# Side-chain replacements in a minibinder against an Acinetobacter LprI-like protein

The target is a lysozyme inhibitor LprI-like N-terminal domain-containing protein from Acinetobacter, possibly a single domain of it: MKKFVLIGCSYFLLFFFPTTSFAQVCDAQNLECGKKQFTILQNEVKQKYQQLRTKLTTNQKKNLQYSQLTWMNQRDVTCGREIDKSNAVGCHLNALQTRNTWLDTQISMCKEQTCQTIALDR

The starting design is a minibinder of 88 residues: SYEDLSPEEKEYVKELMEVGGKEVKKFVKEAKKMLAEGWTHEQIRKEMAEPYAKVYQYLIELVMVPDLPKEIAELVEEAIDLVQEIFT

Here is the predicted structure of the unmutated complex.
């Protein structure tokens, strides 16, 4: 039922309903735009990582370092290391946005409670 | 803690800090040199892909070493900062 709306079943295809797949910040063919957005999101991740780090104990910093290293490696495995390819750009942007959100959550939790919950598996 | 490690683990950690610390320092120096020379991040990623793969293995082990000496801990964080900038 919902798949007919989202996956472009025959009736969904007749019913053009872009959830702004053109709401992509960049045209899918505009690699330069995608690389610009990548740099913005990457800098935000770096900034939030450092912000969170200032709130952590020594052991929590170790957990954050391990999490950051493994996250970068997992993203590269999933998306490929070459961002220049248009099929990789969206994958990298999504990973960066997801990491940005995760870091925001961790920072927020530190403001309300002692920072005890940095998970190595994420 | 370090004192809770077995003799075999202590020996491994000593070698890890000595060898891994040297390799991480070499990586940081080379990456900074290439940045200063005007290499793009894309160029550095391609040129240093093998060195990065080696350093990554040392970094994930070094961050978990109990009671890591301050000099090595600072080097590890410096390396992570560079990796975040270059190898995204």
């Amino acid at each position: 039922m919902k798949k007919f709306v989202l996956i472009g079943c025959s009736y969904f295809l007749l019913f053009f309903f872009p959830t702004t797949s053109f709401a992509q910040v960049c045209d899918a063919q505009n690699l330069e735009c995608g690389k610009k957005q990548f740099t913005i999101l990457q800098n935000e991740v770096k900034q939030k990582y450092q912000q969170l780090r200032t709130k952590l104990t020594t052991n929590q910093k170790k957990n954050l370092q391990y999490s950051q290293l493994t996250w970068m490696n997992q993203r590269d495995v999933t998306c490929g290391r070459e961002i220049d390819k248009s099929n990789a750009v969206g994958c990298h942007l999504n990973a960066l946005q997801t990491r940005n959100t995760w870091l925001d959550t961790q920072i927020s939790m530190c403001k309300e409670q002692t920072c005890q919950t940095i998970a190595l598996d994420r | 803690s370090y004192e809770d490690l077995s003799p075999e683990e202590k020996e491994y950690v000593k070698e890890l800090m000595e060898v891994g610390g040297k390799e991480v320092k070499k990586f940081v120096k080379e990456a900074k040199k290439m940045l200063a020379e005007g290499w793009t991040h894309e160029q550095i990623r391609k040129e240093m892909a093998e060195p990065y793969a080696k350093v990554y293995q040392y970094l994930i082990e070094l961050v978990m070493v109990p009671d890591l000496p301050k000099e090595i801990a600072e080097l590890v964080e410096e390396a992570i900062d560079l990796v975040q900038e270059i190898f995204t």

The site on the target is mostly helical. It mixes aromatic and aliphatic side chains, including F38, Y49, Y66, L69 and M72, with polar and charged ones such as Q42, R53, Q65 and R75. A target loop contributes R81, I83 and D84. The binder faces this surface mainly with its second and third helices.

All structures and changes in binding described here come from computation, not measurement. Each design is made from, and compared with, the best one so far, called the baseline. Replacements are always in the binder.

## E77F

Would the E77F variant be predicted to bind the target less well than the starting design?

Result: Yes, far less well. In the baseline, binder E77 on helix 3 hydrogen-bonds to target Y49, Q50 and Q65 and forms a salt bridge with target R53. The phenylalanine variant cannot be placed reliably on the target, so its contacts are unknown. A bulky, nonpolar ring may fit poorly in these polar surroundings. The starting design remains the baseline.

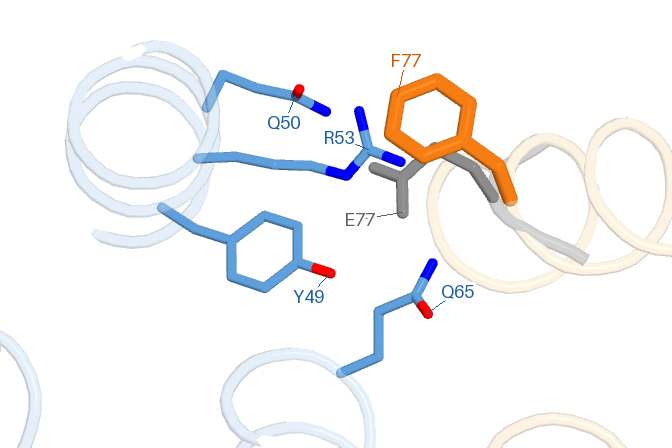
E77F with target Y49, Q50, R53 and Q65, showing the old side chain in gray, the new one in orange and the target's residues in blue. In every panel, a dashed line is a polar contact in that particular model; the description keeps to bonds found in a majority of the models.

## M64Q

Would you expect M64Q to loosen this binder's hold on the target?

Result: No, the predicted hold tightens. Binder M64, on helix 2, rests against target Y66, and glutamine does the same. An amide of similar length may suit a partly exposed position, but the contacts do not explain the gain. M64Q is carried forward.

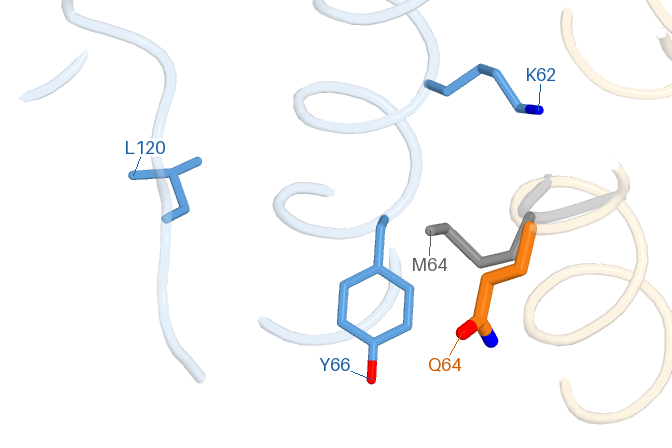
M64Q beside target K62, Y66 and L120.

## V76I

Consider V76I. Does it raise, lower, or preserve binding to the target?

Result: It preserves predicted binding. Binder V76 on helix 3 only grazes target Q65, as does the slightly larger isoleucine. Elsewhere, binder V63 gains contact with target K62, while binder D81 loses its hydrogen bond to target Q50. The extra carbon seems to find little to pack against, and V76 stays.

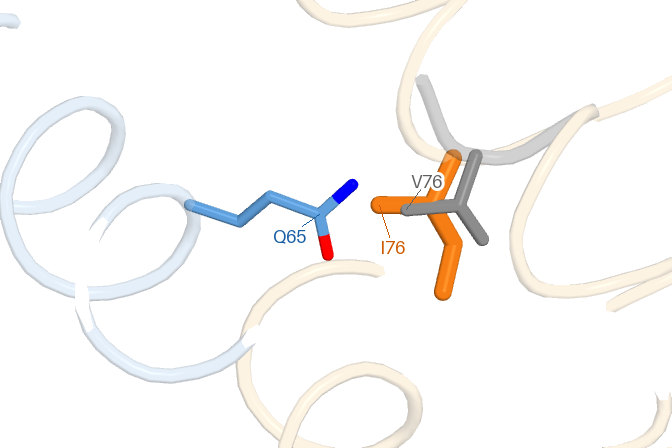
V76I near target Q65.

## L59V

Up, down, or flat: where does predicted binding go after L59V?

Result: Down, by a large margin. Binder L59 on helix 2 lies against target L69. Valine still reaches that residue, so the contacts alone do not account for the drop. Being shorter and branched next to the backbone, it may pack less snugly or support the helix less well. The baseline keeps L59.

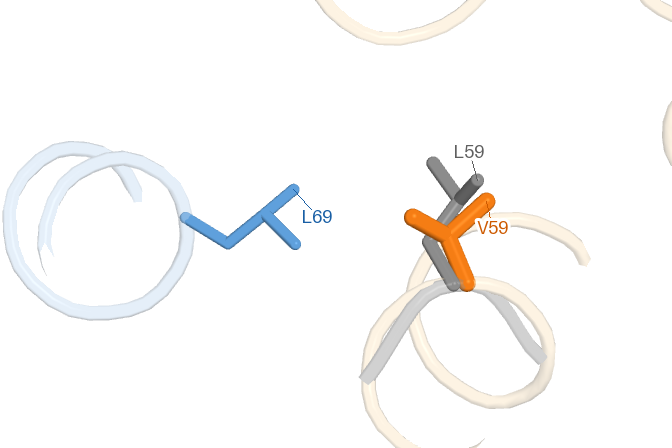
L59V with target L69.

## E77V

Can you tell whether the E77V variant binds the target less or more avidly than the baseline in the model?

Result: About equally avidly, as computed. Valine keeps glutamate's packing against target R53 but gives up the salt bridge, the packing against target Y49 and the hydrogen bonds to target Y49, Q50 and Q65. Those interactions therefore appear dispensable, which suggests that E77F suffers from the ring's size or shape more than from the missing charge. E77 stays.

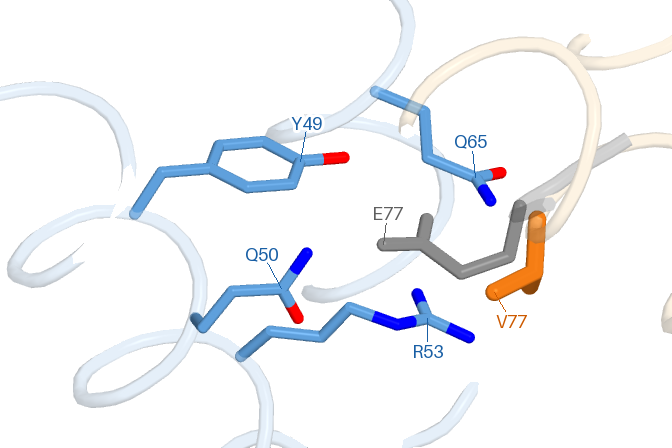
E77V among target Y49, Q50, R53 and Q65.

## E42Q

Would the E42Q variant bind the target less well than the baseline?

Result: No, it is predicted to bind about as well. Binder E42 on helix 2 sits close to target D84, bringing negative charges together. Glutamine removes the binder's charge there and makes only glancing contact with that aspartate. The repulsion evidently costs little, and the baseline is unchanged.

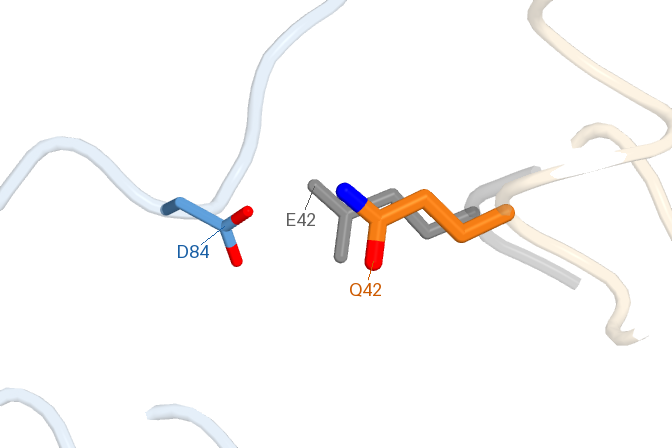
E42Q near target D84.

## E42N

Would you expect E42N to weaken the binder's grip?

Result: No, the modelled grip is much the same. Asparagine, a shorter amide, also removes the like-charge pairing and only brushes target D84. Binder D81 loses its hydrogen bond to target Q50. Again, neutralizing this position seems to achieve little by itself, and the replacement is not kept.

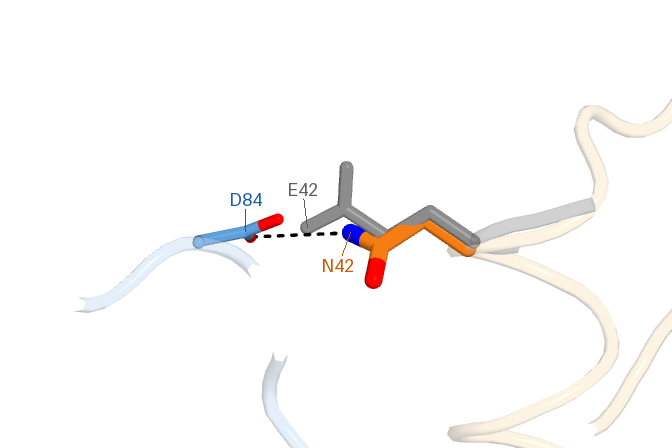
E42N with target D84.

## D67A

Consider D67A. Is binding expected to rise, fall, or hold steady?

Result: It holds steady in the prediction. Binder D67 lies in a loop and scarcely reaches target K62, and the same is true of alanine. Binder E77 also stops packing against target Y49. An aspartate and a lysine can attract each other, but so slight a contact probably contributes little. D67 stays.

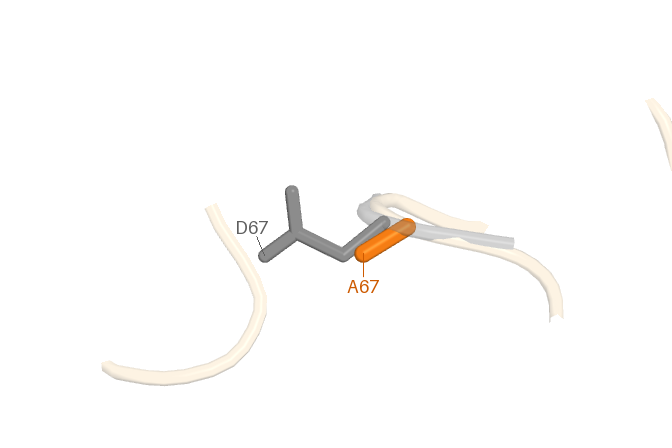
D67A, with no target residue close enough to be drawn.

## E42W

Up, down, or flat: what is the computed binding after E42W?

Result: Up. Where glutamate merely sits near the like charge of target D84, tryptophan packs against target K35, F38 and I83. Binder R45 gains contact with target F38, though it also approaches the positive target R75, and binder K46 settles against target D84. Binder V65 loses its backbone hydrogen bond to target K62, and binder E77 loses its contacts with target Y49.

Since neither neutral amide helps at this position, the gain probably comes from the broad indole ring covering nonpolar surface, including the hydrocarbon part of the lysine. E42W joins M64Q in the baseline.

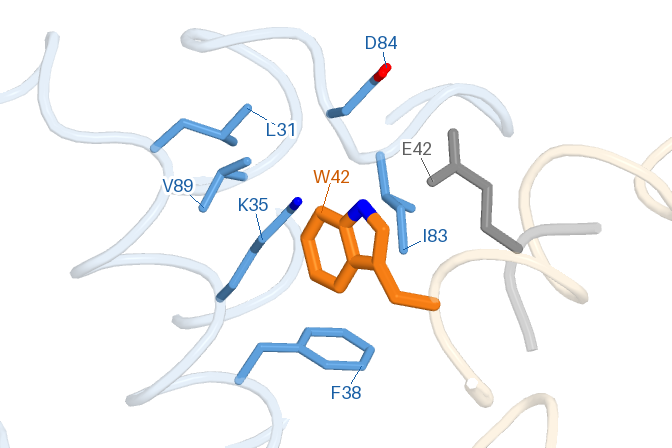
E42W with target K35, F38, I83 and D84.

## Q64M

Would you say the Q64M variant binds less or more avidly than the baseline?

Result: About equally avidly, according to the prediction. This design restores the starting methionine, and both side chains lie against target Y66. Glutamine's earlier advantage does not reappear with binder W42 present, so it may depend on the rest of the interface. The contacts offer no reason for the difference. Q64 stays.

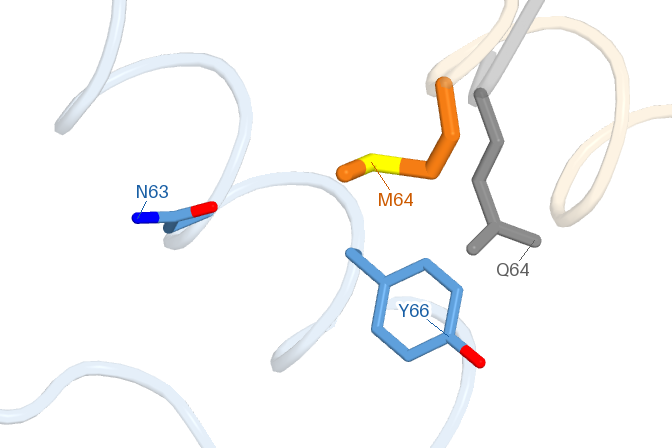
Q64M beside target N63 and Y66.

## T88I

Would the T88I variant be expected to bind less well than the baseline?

Result: No, about as well. T88, the binder's last residue, nestles against target Q42, V45, K46 and W71 and makes a backbone hydrogen bond to target R75. Isoleucine keeps all of these and adds target M72. Other contacts shift both ways: binder V83 gains target M72, for example, while binder R45 loses target F38. The changes may offset each other, and T88 is retained.

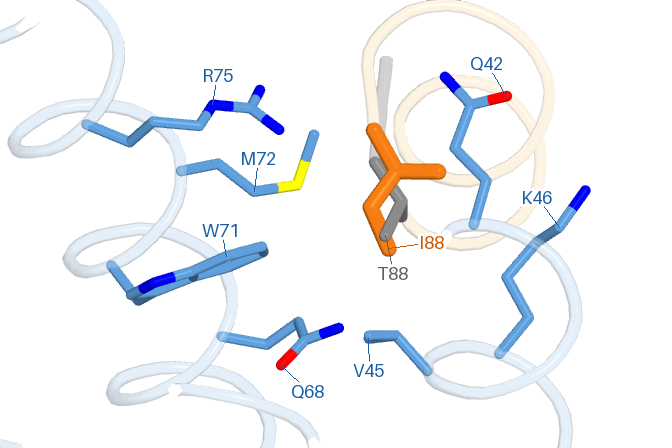
T88I among target Q42, V45, K46, W71, M72 and R75.

## T88N

Would you expect T88N to loosen the hold on the target?

Result: No, the computed hold is about the same. Asparagine packs against target Q42 and hydrogen-bonds to its backbone, but lacks threonine's contacts with target V45, K46, W71 and R75. Among other shifts, binder V65 regains its backbone hydrogen bond to target K62. The chain end appears to accept polar and nonpolar side chains of modest size. The baseline stands.

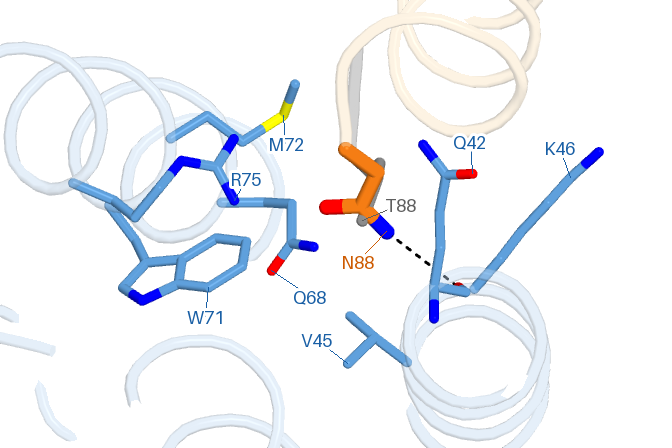
T88N with target Q42, V45, K46, W71 and R75.

## F87D

Consider F87D. Does it raise, lower, or preserve predicted binding?

Result: It preserves it. Binder F87 on helix 3 engages target R75 through a backbone hydrogen bond. Aspartate instead forms a salt bridge with that arginine and touches target F38 and Q42. Meanwhile, among several rearrangements, binder K46 loses its salt bridge to target D84. The design may simply trade one charge pair for another, and F87 stays.

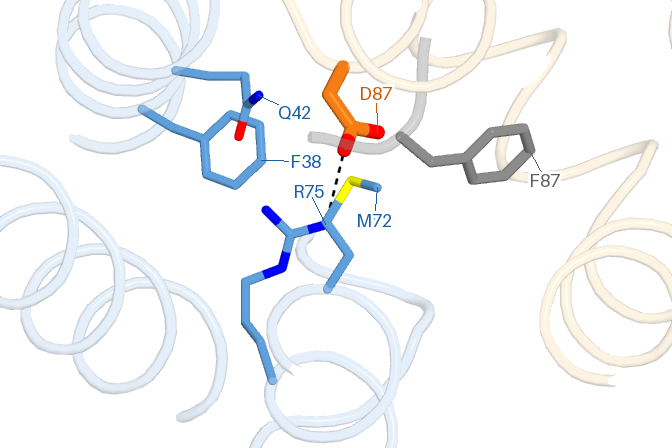
F87D near target F38, Q42, M72 and R75.

## K46D

Up, down, or flat: how does modelled binding respond to K46D?

Result: Flat. Binder K46 on helix 2 packs against target D84 and forms a salt bridge with it. Aspartate loses this pairing and sits near the like charge of target E82. New hydrogen bonds, from binder V65 to target K62 and from binder Q84 to target Q68, may compensate, or water may screen the charges along this loop. The lysine is kept.

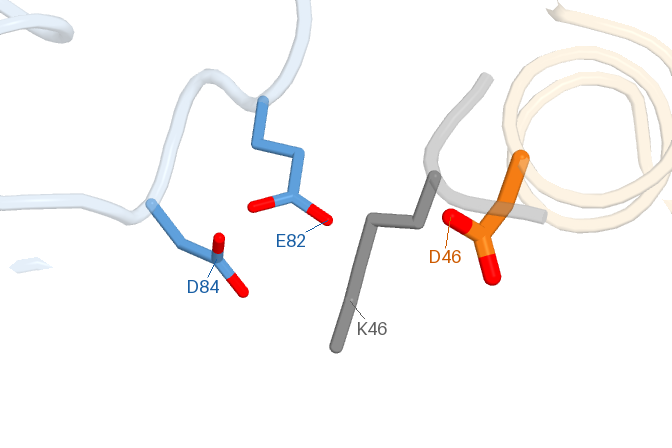
K46D beside target E82 and D84.

## I60V

Can you tell whether the I60V variant binds less or more avidly than the baseline?

Result: It is predicted to bind about equally avidly. Binder I60 on helix 2 contacts target L69, and valine contacts both target Y66 and L69. Binder V83 also picks up target M72, and binder Q84 hydrogen-bonds to target Q68. Unlike L59V, this replacement preserves the branching next to the backbone, which may be why it is tolerated. I60 stays.

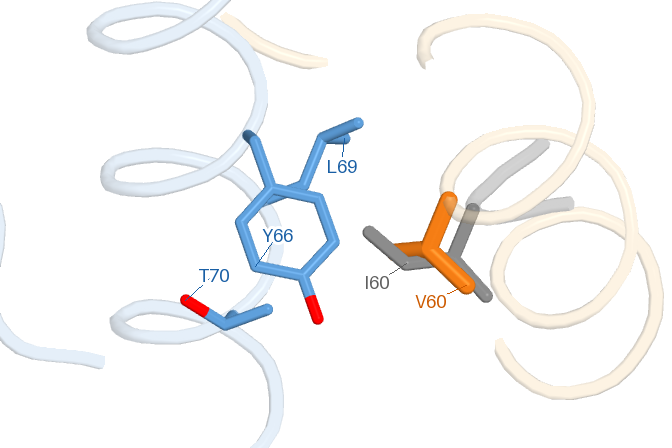
I60V with target Y66, L69 and T70.

## Y56L

Would the Y56L variant bind the target less well than the baseline?

Result: No, it is predicted to bind better. Binder Y56 on helix 2 lies against target L69, T70 and N73. Leucine keeps target L69 and N73 and exchanges T70 for the more hydrophobic M72. A helical turn away, binder Y52 now packs against target M72 and D76 and hydrogen-bonds to the latter.

The smaller side chain plausibly fits this nonpolar patch better while letting its neighbor reach the target. Y56L is carried forward with E42W and M64Q.

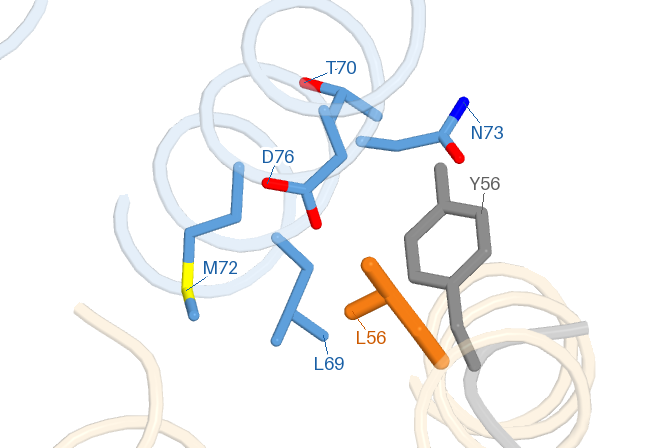
Y56L among target L69, T70, M72, N73 and D76.

## T88W

Would you expect T88W to loosen this binder's hold?

Result: Yes, the predicted hold loosens. Tryptophan retains threonine's contacts with target Q42, V45 and W71 and adds target Q68 and M72, but loses target K46 and the backbone hydrogen bond to target R75. Binder E85 also loses its salt bridge and backbone hydrogen bond to target K46.

T88N gives up the bond to target R75 without penalty, so that loss alone is an unlikely cause. More probably, the large ring disturbs how the end of helix 3 sits. T88 stays.

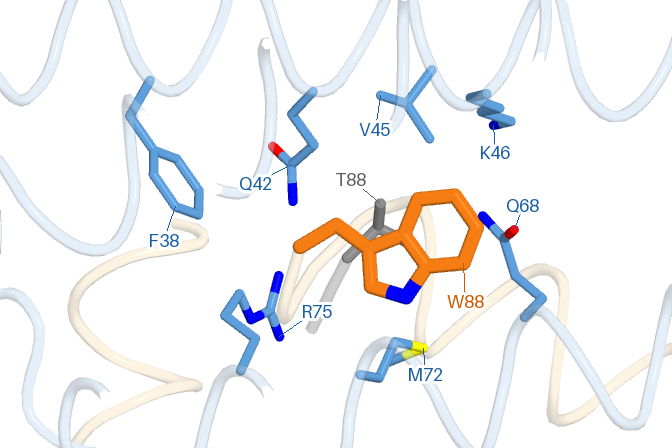
T88W with target Q42, V45, K46, Q68, M72 and R75.

## Q84A

Consider Q84A. Does it strengthen, weaken, or preserve binding?

Result: It preserves computed binding. Binder Q84 on helix 3 rests against target Y49 and Q68, which alanine hardly reaches. Binder E77 and D81 gain salt bridges to target R53, and binder Y52 gains contact with target R81, perhaps making up for the lost packing. The baseline keeps Q84.

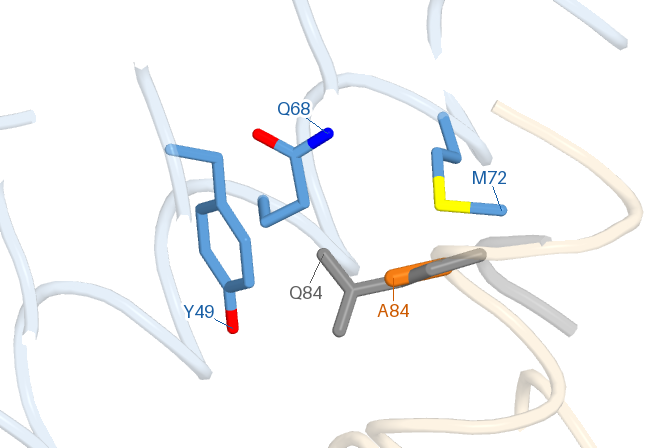
Q84A near target Y49, Q68 and M72.

## F87Y

Would you say the F87Y variant binds the target less or more avidly than the baseline?

Result: About equally avidly in the model. Phenylalanine and tyrosine make the same backbone hydrogen bond to target R75, and the added hydroxyl finds no evident partner on the target. F87 is retained.

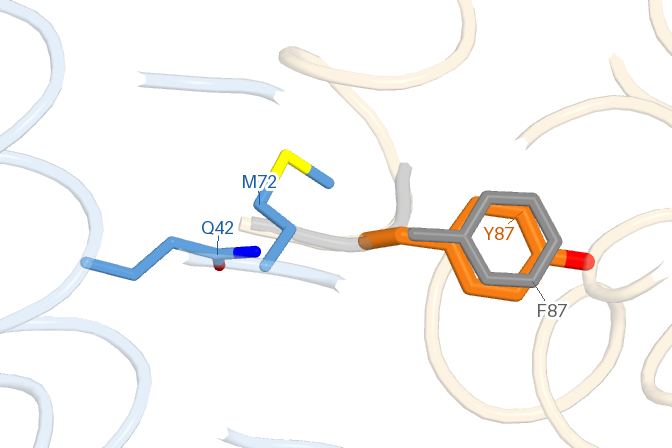
F87Y beside target Q42 and M72.

## E42W/Y56L/M64Q

The best design overall carries E42W/Y56L/M64Q and is predicted to bind far better than the starting design.

Its sequence is: SYEDLSPEEKEYVKELMEVGGKEVKKFVKEAKKMLAEGWTHWQIRKEMAEPYAKVLQYLIELVQVPDLPKEIAELVEEAIDLVQEIFT

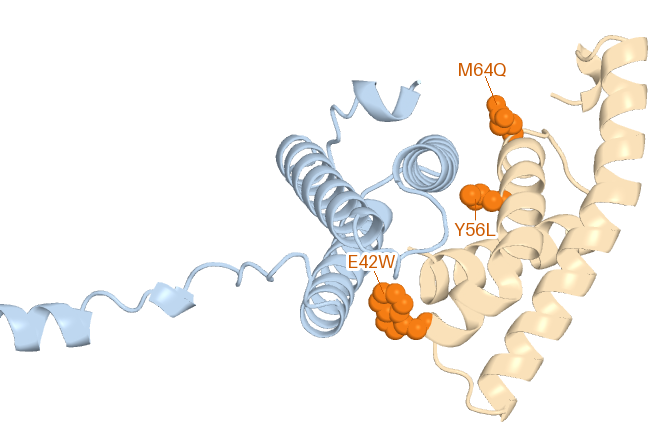
The whole final complex, with the target in pale blue, the binder in pale orange and the side chains of E42W/Y56L/M64Q as orange spheres.

## What this target wants from a binder

The predictions favor a closely fitted hydrophobic center over target Y66, L69 and M72, supplied by binder L56, I60, V63, I80 and V83 and flanked by binder Y52. Leucine is preferred to tyrosine at binder position 56 and, in an earlier baseline, strongly preferred to valine at 59. Position 60 accepts isoleucine or valine. At binder position 42, the predictions favor a large aromatic side chain that reaches target K35, F38 and I83, whereas simply removing the charge brings no gain. Glutamine at binder position 64 matches or beats methionine, depending on the background.

The polar contacts tested appear more interchangeable. Binder positions 46, 77 and 84 can each give up side-chain interactions with little predicted change, and a new salt bridge from position 87 brings no net benefit. Positions 67 and 76 hardly meet the target and tolerate the replacements tried.

Besides valine at 59, the predictions argue against phenylalanine at binder position 77, where glutamate or valine serves, and tryptophan at 88, where threonine, isoleucine or asparagine serves. Added bulk is favored only where the target appears to have both the room and the nonpolar surface to receive it.